# Designing a minibinder for an acyl carrier protein

The target is an acyl carrier protein from Actinomycetes.

Target sequence: MSTPWEDRFERVLRPHLVHLDEGSGIPADRRLIELGLDSLSVVNLLMDLEDEYGIGFPDDQLNAETFATAGRLWTVLSELRV

Starting binder, 71 residues: SMTVMEIVRRLLELFKEAAEEDDFEVMRETWDLLDYIYEKEGLGGNEEAREIYKELFIIFREVLKEKRAQQ

The two are predicted to dock like this:
């Protein structure tokens, strides 16, 4: 199955998922914490996405739900780009 | 004795103190403990806890931005 996100997003996200087997697809609905995204990695991921896409996450999106899954994160990021 | 929210508020203050001193080890440990309490006590519906969680993001992001700028 194709993912809902572009390759650019996956390249930024994948290095933070230390429990994900190399070459495995990133499941959209899997809890990112189960894939190895910890508190430090969440903030680094936030900053990496902001740098990559030239956007800023608004304060009201700085919560556990935004970073719960790759699908949710991509949805939030996509709305900020428009 | 201290309530859960009094503990959470005190941890935020310790986090802020660690941030002022660039003490990443204490910042990370404090956040991880807040994470544990947040899940254990079901604080996702507590507005004050959600605001505190947001503040952790803001502060840690600022500290890391400064660190990255220094190389």
């Amino acid at each position: 199955m194709s993912t809902p996100w572009e390759d650019r997003f996956e390249r930024v996200l994948r290095p933070h998922l230390v429990h994900l087997d190399e070459g495995s697809g990133i499941p959209a609905d899997r809890r990112l914490i189960e894939l190895g995204l910890d508190s430090l990695s969440v903030v680094n991921l936030l900053m990496d996405l902001e740098d990559e896409y030239g956007i800023g996450f608004p304060d009201d999106q700085l919560n556990a739900e935004t970073f719960a899954t790759a699908g949710r994160l991509w949805t939030v990021l996509s709305e900020l780009r428009v | 004795s201290m309530t859960v929210m009094e503990i959470v508020r005190r941890l935020l203050e310790l986090f802020k103190e660690a941030a002022e001193e660039d003490d990443f080890e204490v910042m990370r440990e404090t956040w991880d403990l807040l994470d544990y309490i947040y899940e254990k006590e079901g604080l996702g519906g507590n507005e004050e806890a959600r605001e505190i969680y947001k503040e952790l993001f803001i502060i840690f992001r600022e500290v890391l931005k400064e660190k990255r700028a220094q190389q």

The site follows a target helix bearing S39 and the hydrophobic L40, V42, V43 and M47, and extends to L62 and F67, with acidic residues around its edge. The binder faces it with helices 2 and 3. Every structure and binding effect described here is computed, not measured.

Each design makes substitutions in the template, the best binder so far, and is compared with it.

## The two contact helices

Design 1 is R61I/L64F. In helix 3, R61 touches target M47 and pairs with E50, while L64 rests on target L40, V43 and M47. Do the substitutions reduce predicted affinity?

Prediction: Yes, they reduce it, and the template stays. I61 reaches target V43, L46 and L62, and F64 adds N44. These gains may not repay the lost salt bridge and the contacts given up by binder K54 and F60.

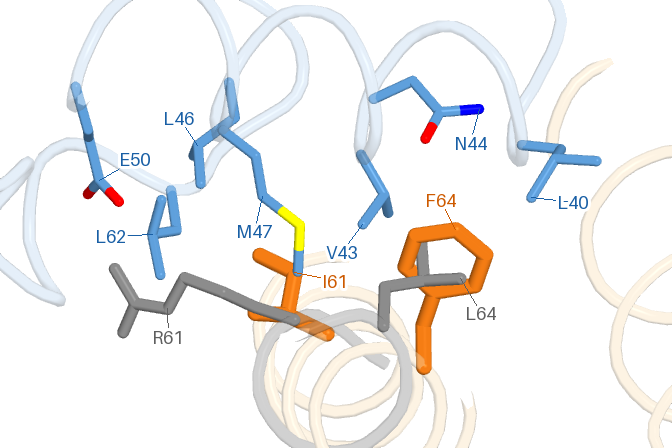
R61I/L64F near target V43, M47 and E50, with old side chains gray, new ones orange and target residues blue. In every panel, a dashed line is a polar contact in that particular model; the text goes by what most predictions agree on, which may be fewer bonds.

Design 2 is W31F, in helix 2, where the tryptophan lies against target S39 and V43. Does it strengthen the binder's modelled hold?

Prediction: Yes, it strengthens binding, and this becomes the template. F31 keeps only S39, but binder R28 now meets target L40, and binder D32 hydrogen-bonds to the S39 backbone. The smaller ring may let the helix settle better.

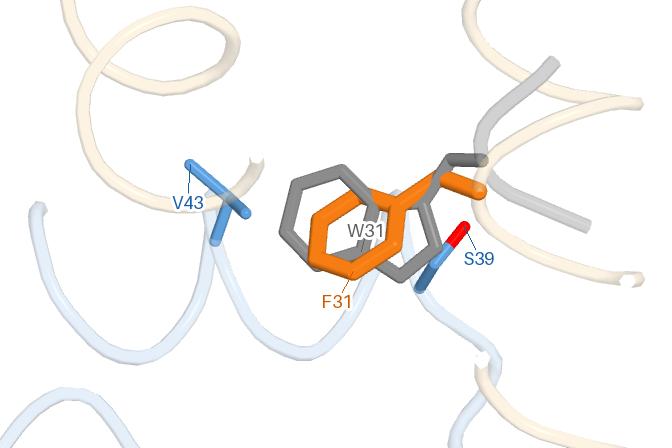
W31F beside target S39 and V43.

Design 3 is R28K/E55Q/L64I/K65R. On the target, R28 touches L40, L64 covers L40, V43 and M47, and K65 grazes M47; binder E55 has no steady partner. Is any binding benefit expected?

Prediction: Yes, a predicted benefit, and all four carry forward. K28 adds a salt bridge to target D38, and R65 settles on M47 as I64 leaves it. The new charge pair plausibly helps, though no substitution is isolated here.

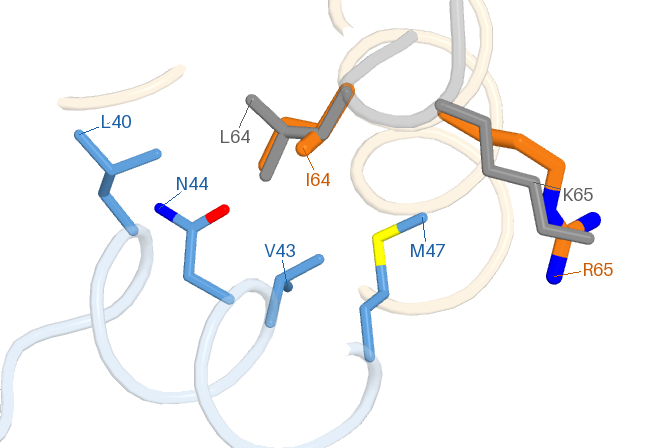
L64I/K65R with target L40, V43, N44 and M47.

Design 4 is L34F/D35L, in helix 2. L34 makes no lasting target contact, and D35 only brushes target I33 and S39. Does the pair reduce computed affinity?

Prediction: No, it raises it, giving a new template. L35 lies against target D38 and S39, binder Y53 and I58 gain target L62, and F34 has no steady partner. Removing a negative charge near D38 may help, although F34 could contribute through the binder's fold.

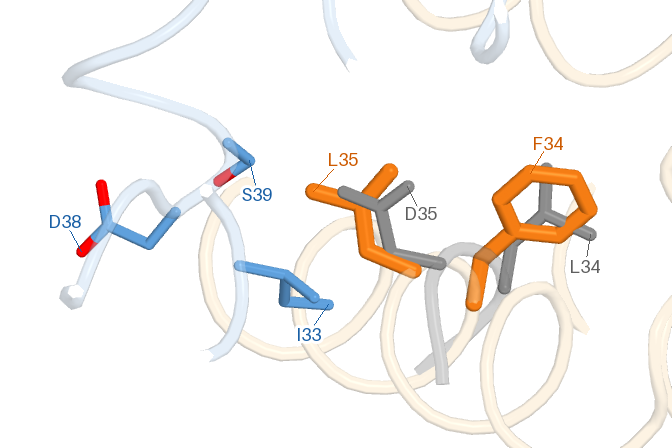
L34F/D35L with target I33, D38 and S39.

## The polar rim and the hydrophobic centre

Design 5 is D32K/E39P/G44N/R68L. In helix 2, D32 hydrogen-bonds to target S39 and E39 pairs with target R31. The loop residue G44 skims target E65, and R68 in helix 3 engages target N44, M47 and D48. Does this set strengthen predicted binding?

Prediction: No, binding gets far weaker. The binder cannot be placed reliably, so new contacts are unknown. Lost polar partners and a proline disrupting helix 2 are both plausible causes.

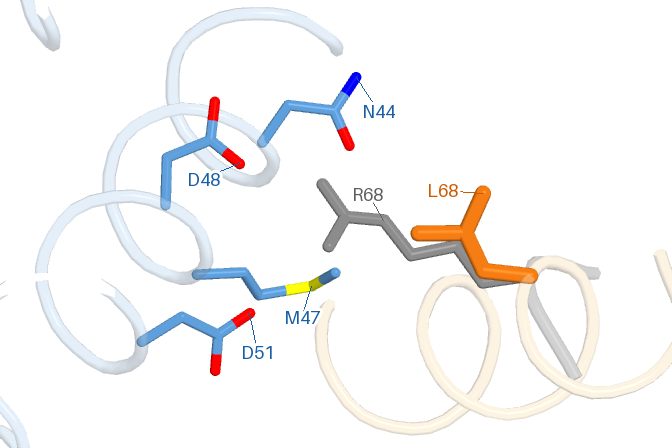
R68L with target N44, M47, D48 and D51.

Design 6 is F57Q. From helix 3, F57 nestles among target V42, V43, L46, L62 and F67. Any predicted benefit from glutamine?

Prediction: None. It is a large liability. Q57 retains only L62, and a new salt bridge from binder R61 to target E50 does not compensate. A polar amide probably covers this hydrophobic patch poorly.

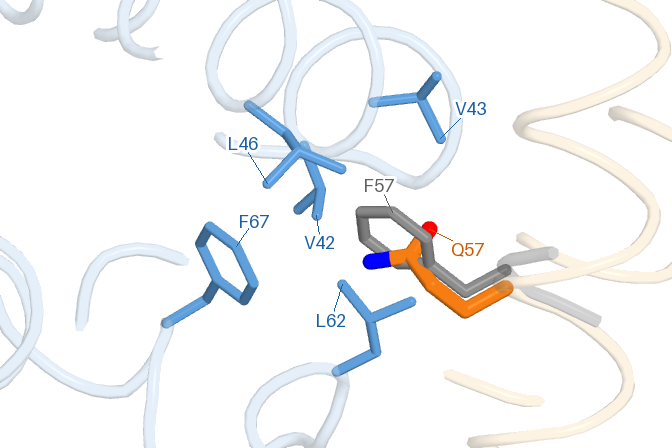
F57Q among target V42, V43, L46, L62 and F67.

Design 7 is I7Q, at a helix 1 position with no steady target contact. Does it reduce expected affinity?

Prediction: No, it leaves it about as is, and the template is kept. Q7 also sits away from the target, which probably explains the indifference.

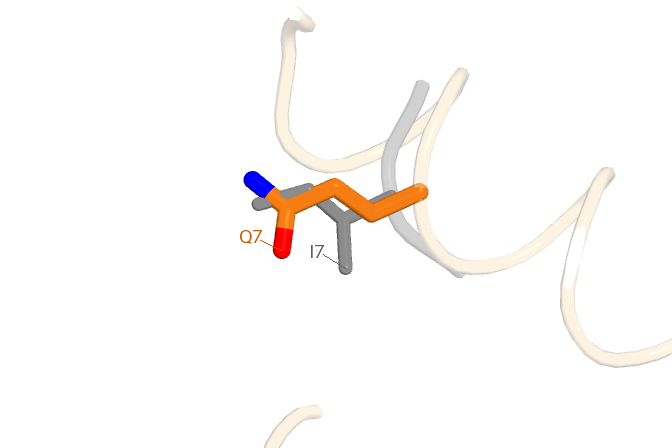
I7Q, with no target residue close enough to draw.

Design 8 is E20K/Y53L. E20, in helix 1, is off the interface, while Y53 in helix 3 lies across target L62, N63 and A64. Does the pair tighten the modelled grip?

Prediction: No, binding gets weaker. K20 finds no partner, and both L53 and binder I58 lose target L62. Thinner hydrophobic cover is a likely cause, though the charge reversal cannot be excluded.

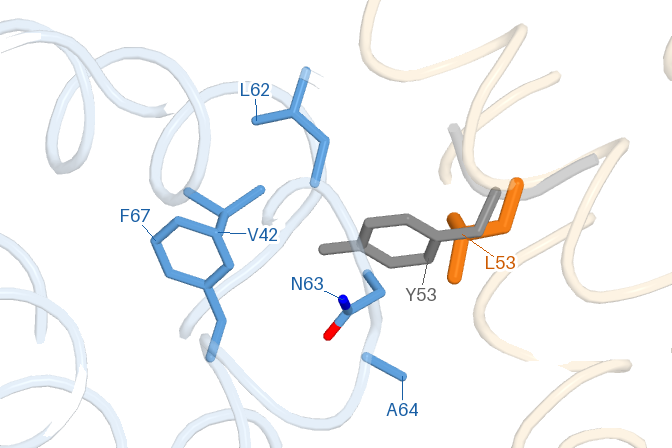
Y53L near target L62, N63 and A64.

Design 9 is Y38L/F57I. Y38 in helix 2 leans on target A64, and F57 occupies the central hydrophobic patch. Any computed binding benefit?

Prediction: No benefit, no harm, so neither is adopted. L38 hardly reaches A64 and I57 keeps only target L62, but binder R50 gains target N63 and a salt bridge to E65. That may offset the losses, and isoleucine, unlike glutamine, keeps the centre nonpolar.

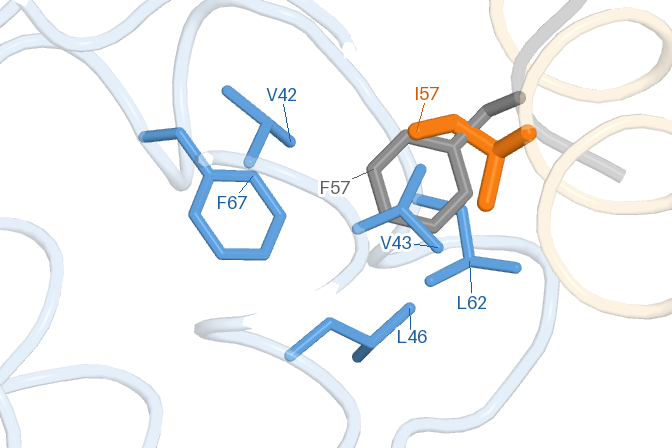
F57I with target V42, V43, L46, L62 and F67.

## Along the target helix from S39 to M47

Design 10 is I64L, where the isoleucine covers target L40, V43 and M47. Does restoring leucine reduce predicted affinity?

Prediction: No, it stays much the same, as does the template. L64 touches the same three residues, suggesting that this surface accepts either branching pattern.

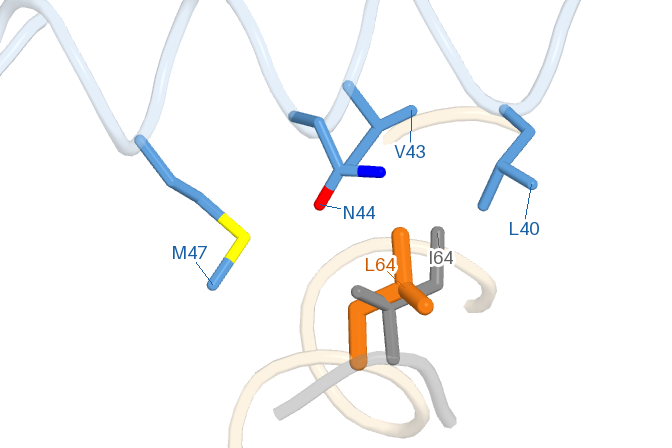
I64L against target L40, V43, N44 and M47.

Design 11 is F31L/D32S/F57M/R65K. F31 and D32 both engage target S39, F57 fills the central patch, and R65 rests on target M47. Do these substitutions strengthen the computed hold?

Prediction: No, binding gets much weaker. L31, S32 and K65 keep those partners, but M57 reaches only target V43 and L62. The hydrogen bond to the S39 backbone also goes, as does binder K28's salt bridge to target D38. Several losses probably add up.

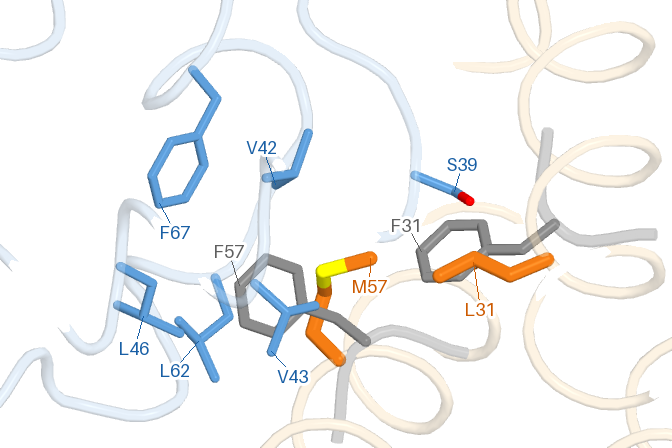
F31L/F57M near target S39, V43, L62 and F67.

Design 12 is K28R/I64L. K28 pairs with target D38 and touches L40, while I64 sits on target L40, V43 and M47. Is a binding benefit predicted?

Prediction: Neither benefit nor harm, and the template stands. R28 trades the salt bridge for a backbone hydrogen bond with target S39, L64 keeps its partners, and binder R65 pairs with target E50. The D38 bridge therefore seems replaceable.

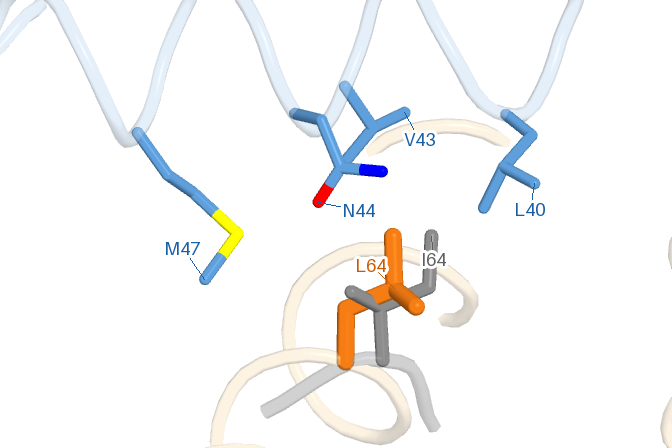
I64L beside target L40, V43, N44 and M47.

Design 13 is Q70E, at the end of helix 3, where glutamine has no stable target partner. Does it lower modelled affinity?

Prediction: No, affinity is essentially unchanged, and the substitution is dropped. E70 also makes no steady contact, so its charge is probably too far from the acidic rim to matter.

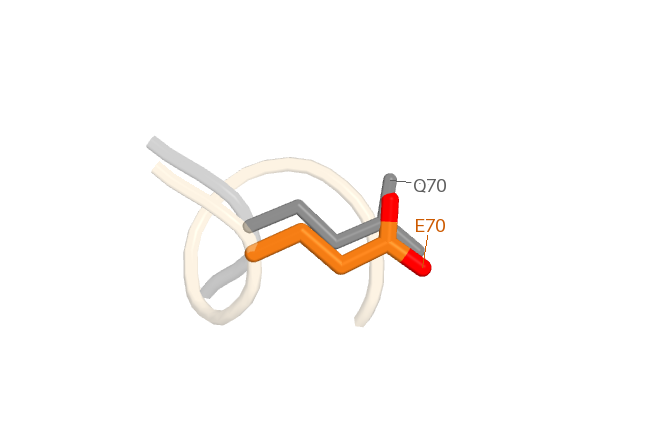
Q70E, with no target residue near enough to show.

## Helix 2 and the neighbouring patch

Design 14 is L35A/F57M. L35 touches target D38 and S39, and F57 contacts target V42, V43, L46, L62 and F67. Does the pair strengthen expected binding?

Prediction: No, it gets far weaker. A35 has no lasting contact, and M57 loses V43 and L46. Binder Y53 and I58 also leave target L62. Reduced packing from both helices is the likely cause, with neither substitution singled out.

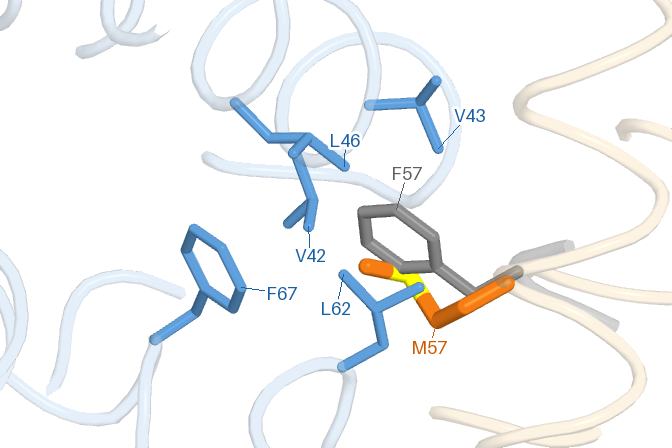
F57M among target V42, V43, L46, L62 and F67.

Design 15 is L35F/K54R/F57M/I58V. On the target, L35 meets D38 and S39, K54 meets D59, F57 the central patch, and I58 meets L62. Any modelled benefit?

Prediction: None. The set is a large liability. F35 adds target I33 and V42, but R54 only skims the surface, M57 misses target L46, and V58 shifts to target D59. All three designs with M57 fare badly, which casts suspicion on the flexible methionine, although it never appears alone.

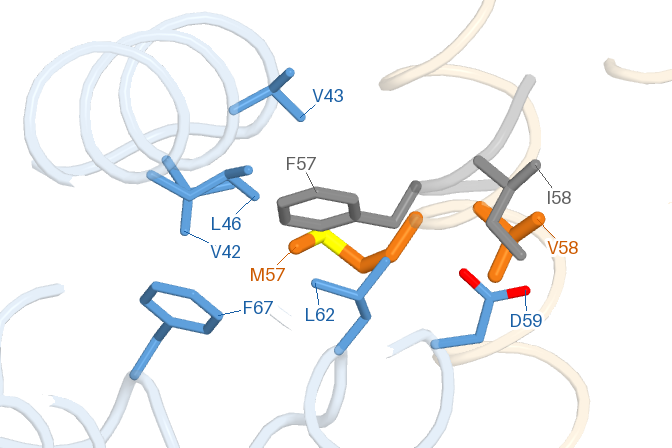
F57M/I58V near target L46, D59, L62 and F67.

Design 16 is Y36E, at a helix 2 position that does not steadily touch the target. Does it reduce predicted affinity?

Prediction: No, it leaves it about level, and the template keeps tyrosine. E36 finds no regular partner either, so this position appears peripheral.

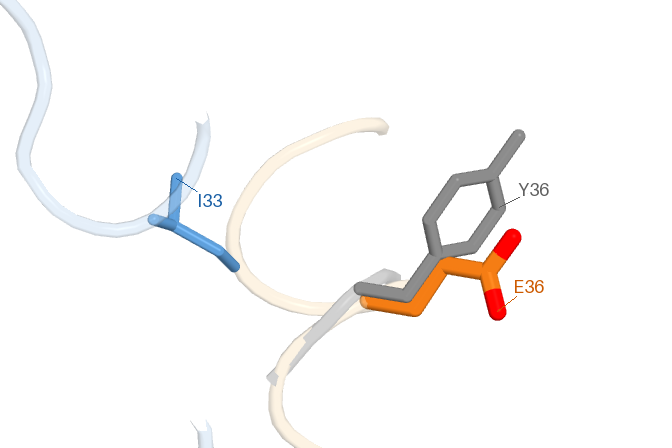
Y36E with target I33.

Design 17 is F31W, restoring the starting residue where F31 touches target S39. Does the larger ring strengthen the modelled hold?

Prediction: No, binding gets far weaker. W31 still touches S39, and binder I58 loses target L62, which hardly explains so large a drop. Together with design 2, the result suggests that tryptophan is too bulky for the best fit.

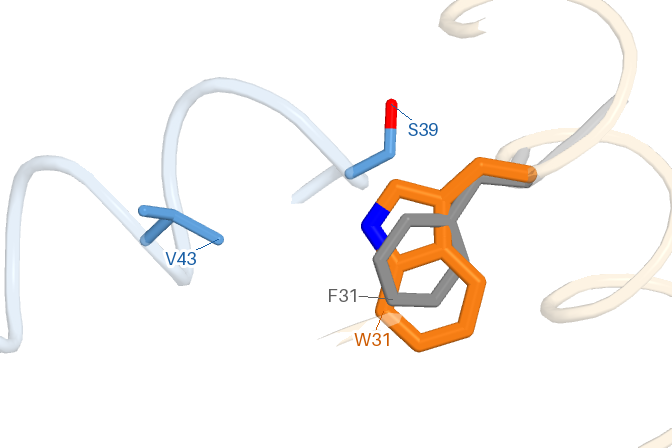
F31W beside target S39 and V43.

Design 18 is Y36E/I64V. Y36 lacks a steady partner, and I64 covers target L40, V43 and M47. Is any binding benefit expected?

Prediction: No benefit and no harm, so the template stays. V64 keeps all three contacts, E36 brushes target I33, and binder F24 gains target L40. A smaller aliphatic side chain seems sufficient here.

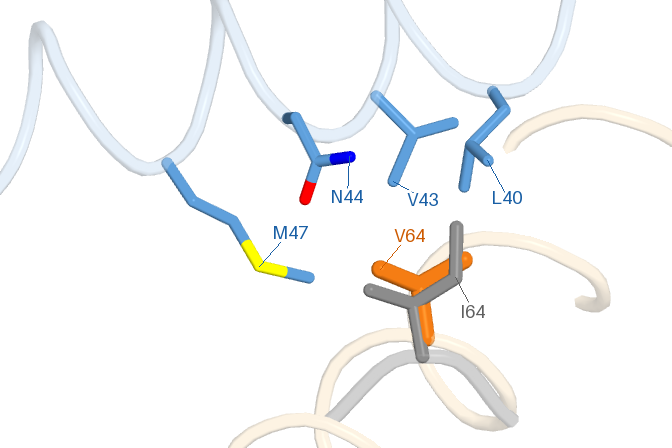
I64V with target L40, V43, N44 and M47.

## The whole interface

The best binder is design 4, which carries R28K/W31F/L34F/D35L/E55Q/L64I/K65R. It is predicted to bind far better than the start, and its interface is modelled with confidence.

Final sequence: SMTVMEIVRRLLELFKEAAEEDDFEVMKETFDLFLYIYEKEGLGGNEEAREIYKQLFIIFREVIREKRAQQ

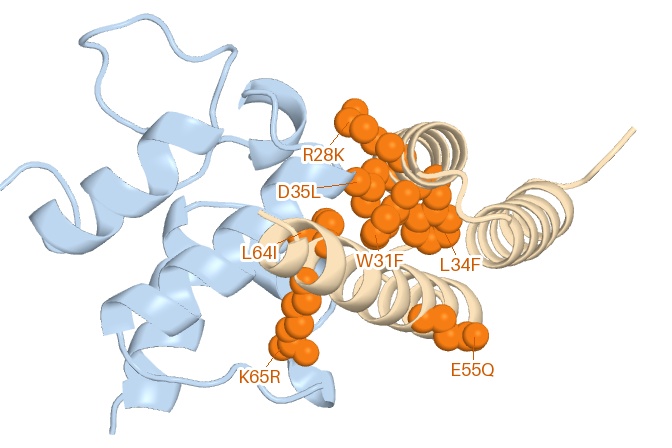
The final complex, with the target pale blue, the binder pale orange and side chains that differ from the start as orange spheres.

The predictions favor a hydrophobic face on binder helix 3, with phenylalanine at 57 against target V42, V43, L46, L62 and F67, and binder Y53 and I58 helping to cover L62. Glutamine at 57 is strongly disfavored and methionine is suspect, while isoleucine is tolerated alongside Y38L. Binder position 64 accepts isoleucine, leucine or valine over target L40, V43 and M47.

On helix 2, they favor phenylalanine over tryptophan at 31, and leucine at 35, introduced together with F34, beside target D38 and S39. Lysine or arginine serves at binder position 28.

At the rim, the favored binder keeps D32 bonded to target S39, E39 paired with target R31, and R61 and R68 facing target acids. The predictions argue against the combinations that replace these with hydrophobic residues or put proline in helix 2. The substitutions tried at binder positions 7, 36 and 70 make little predicted difference.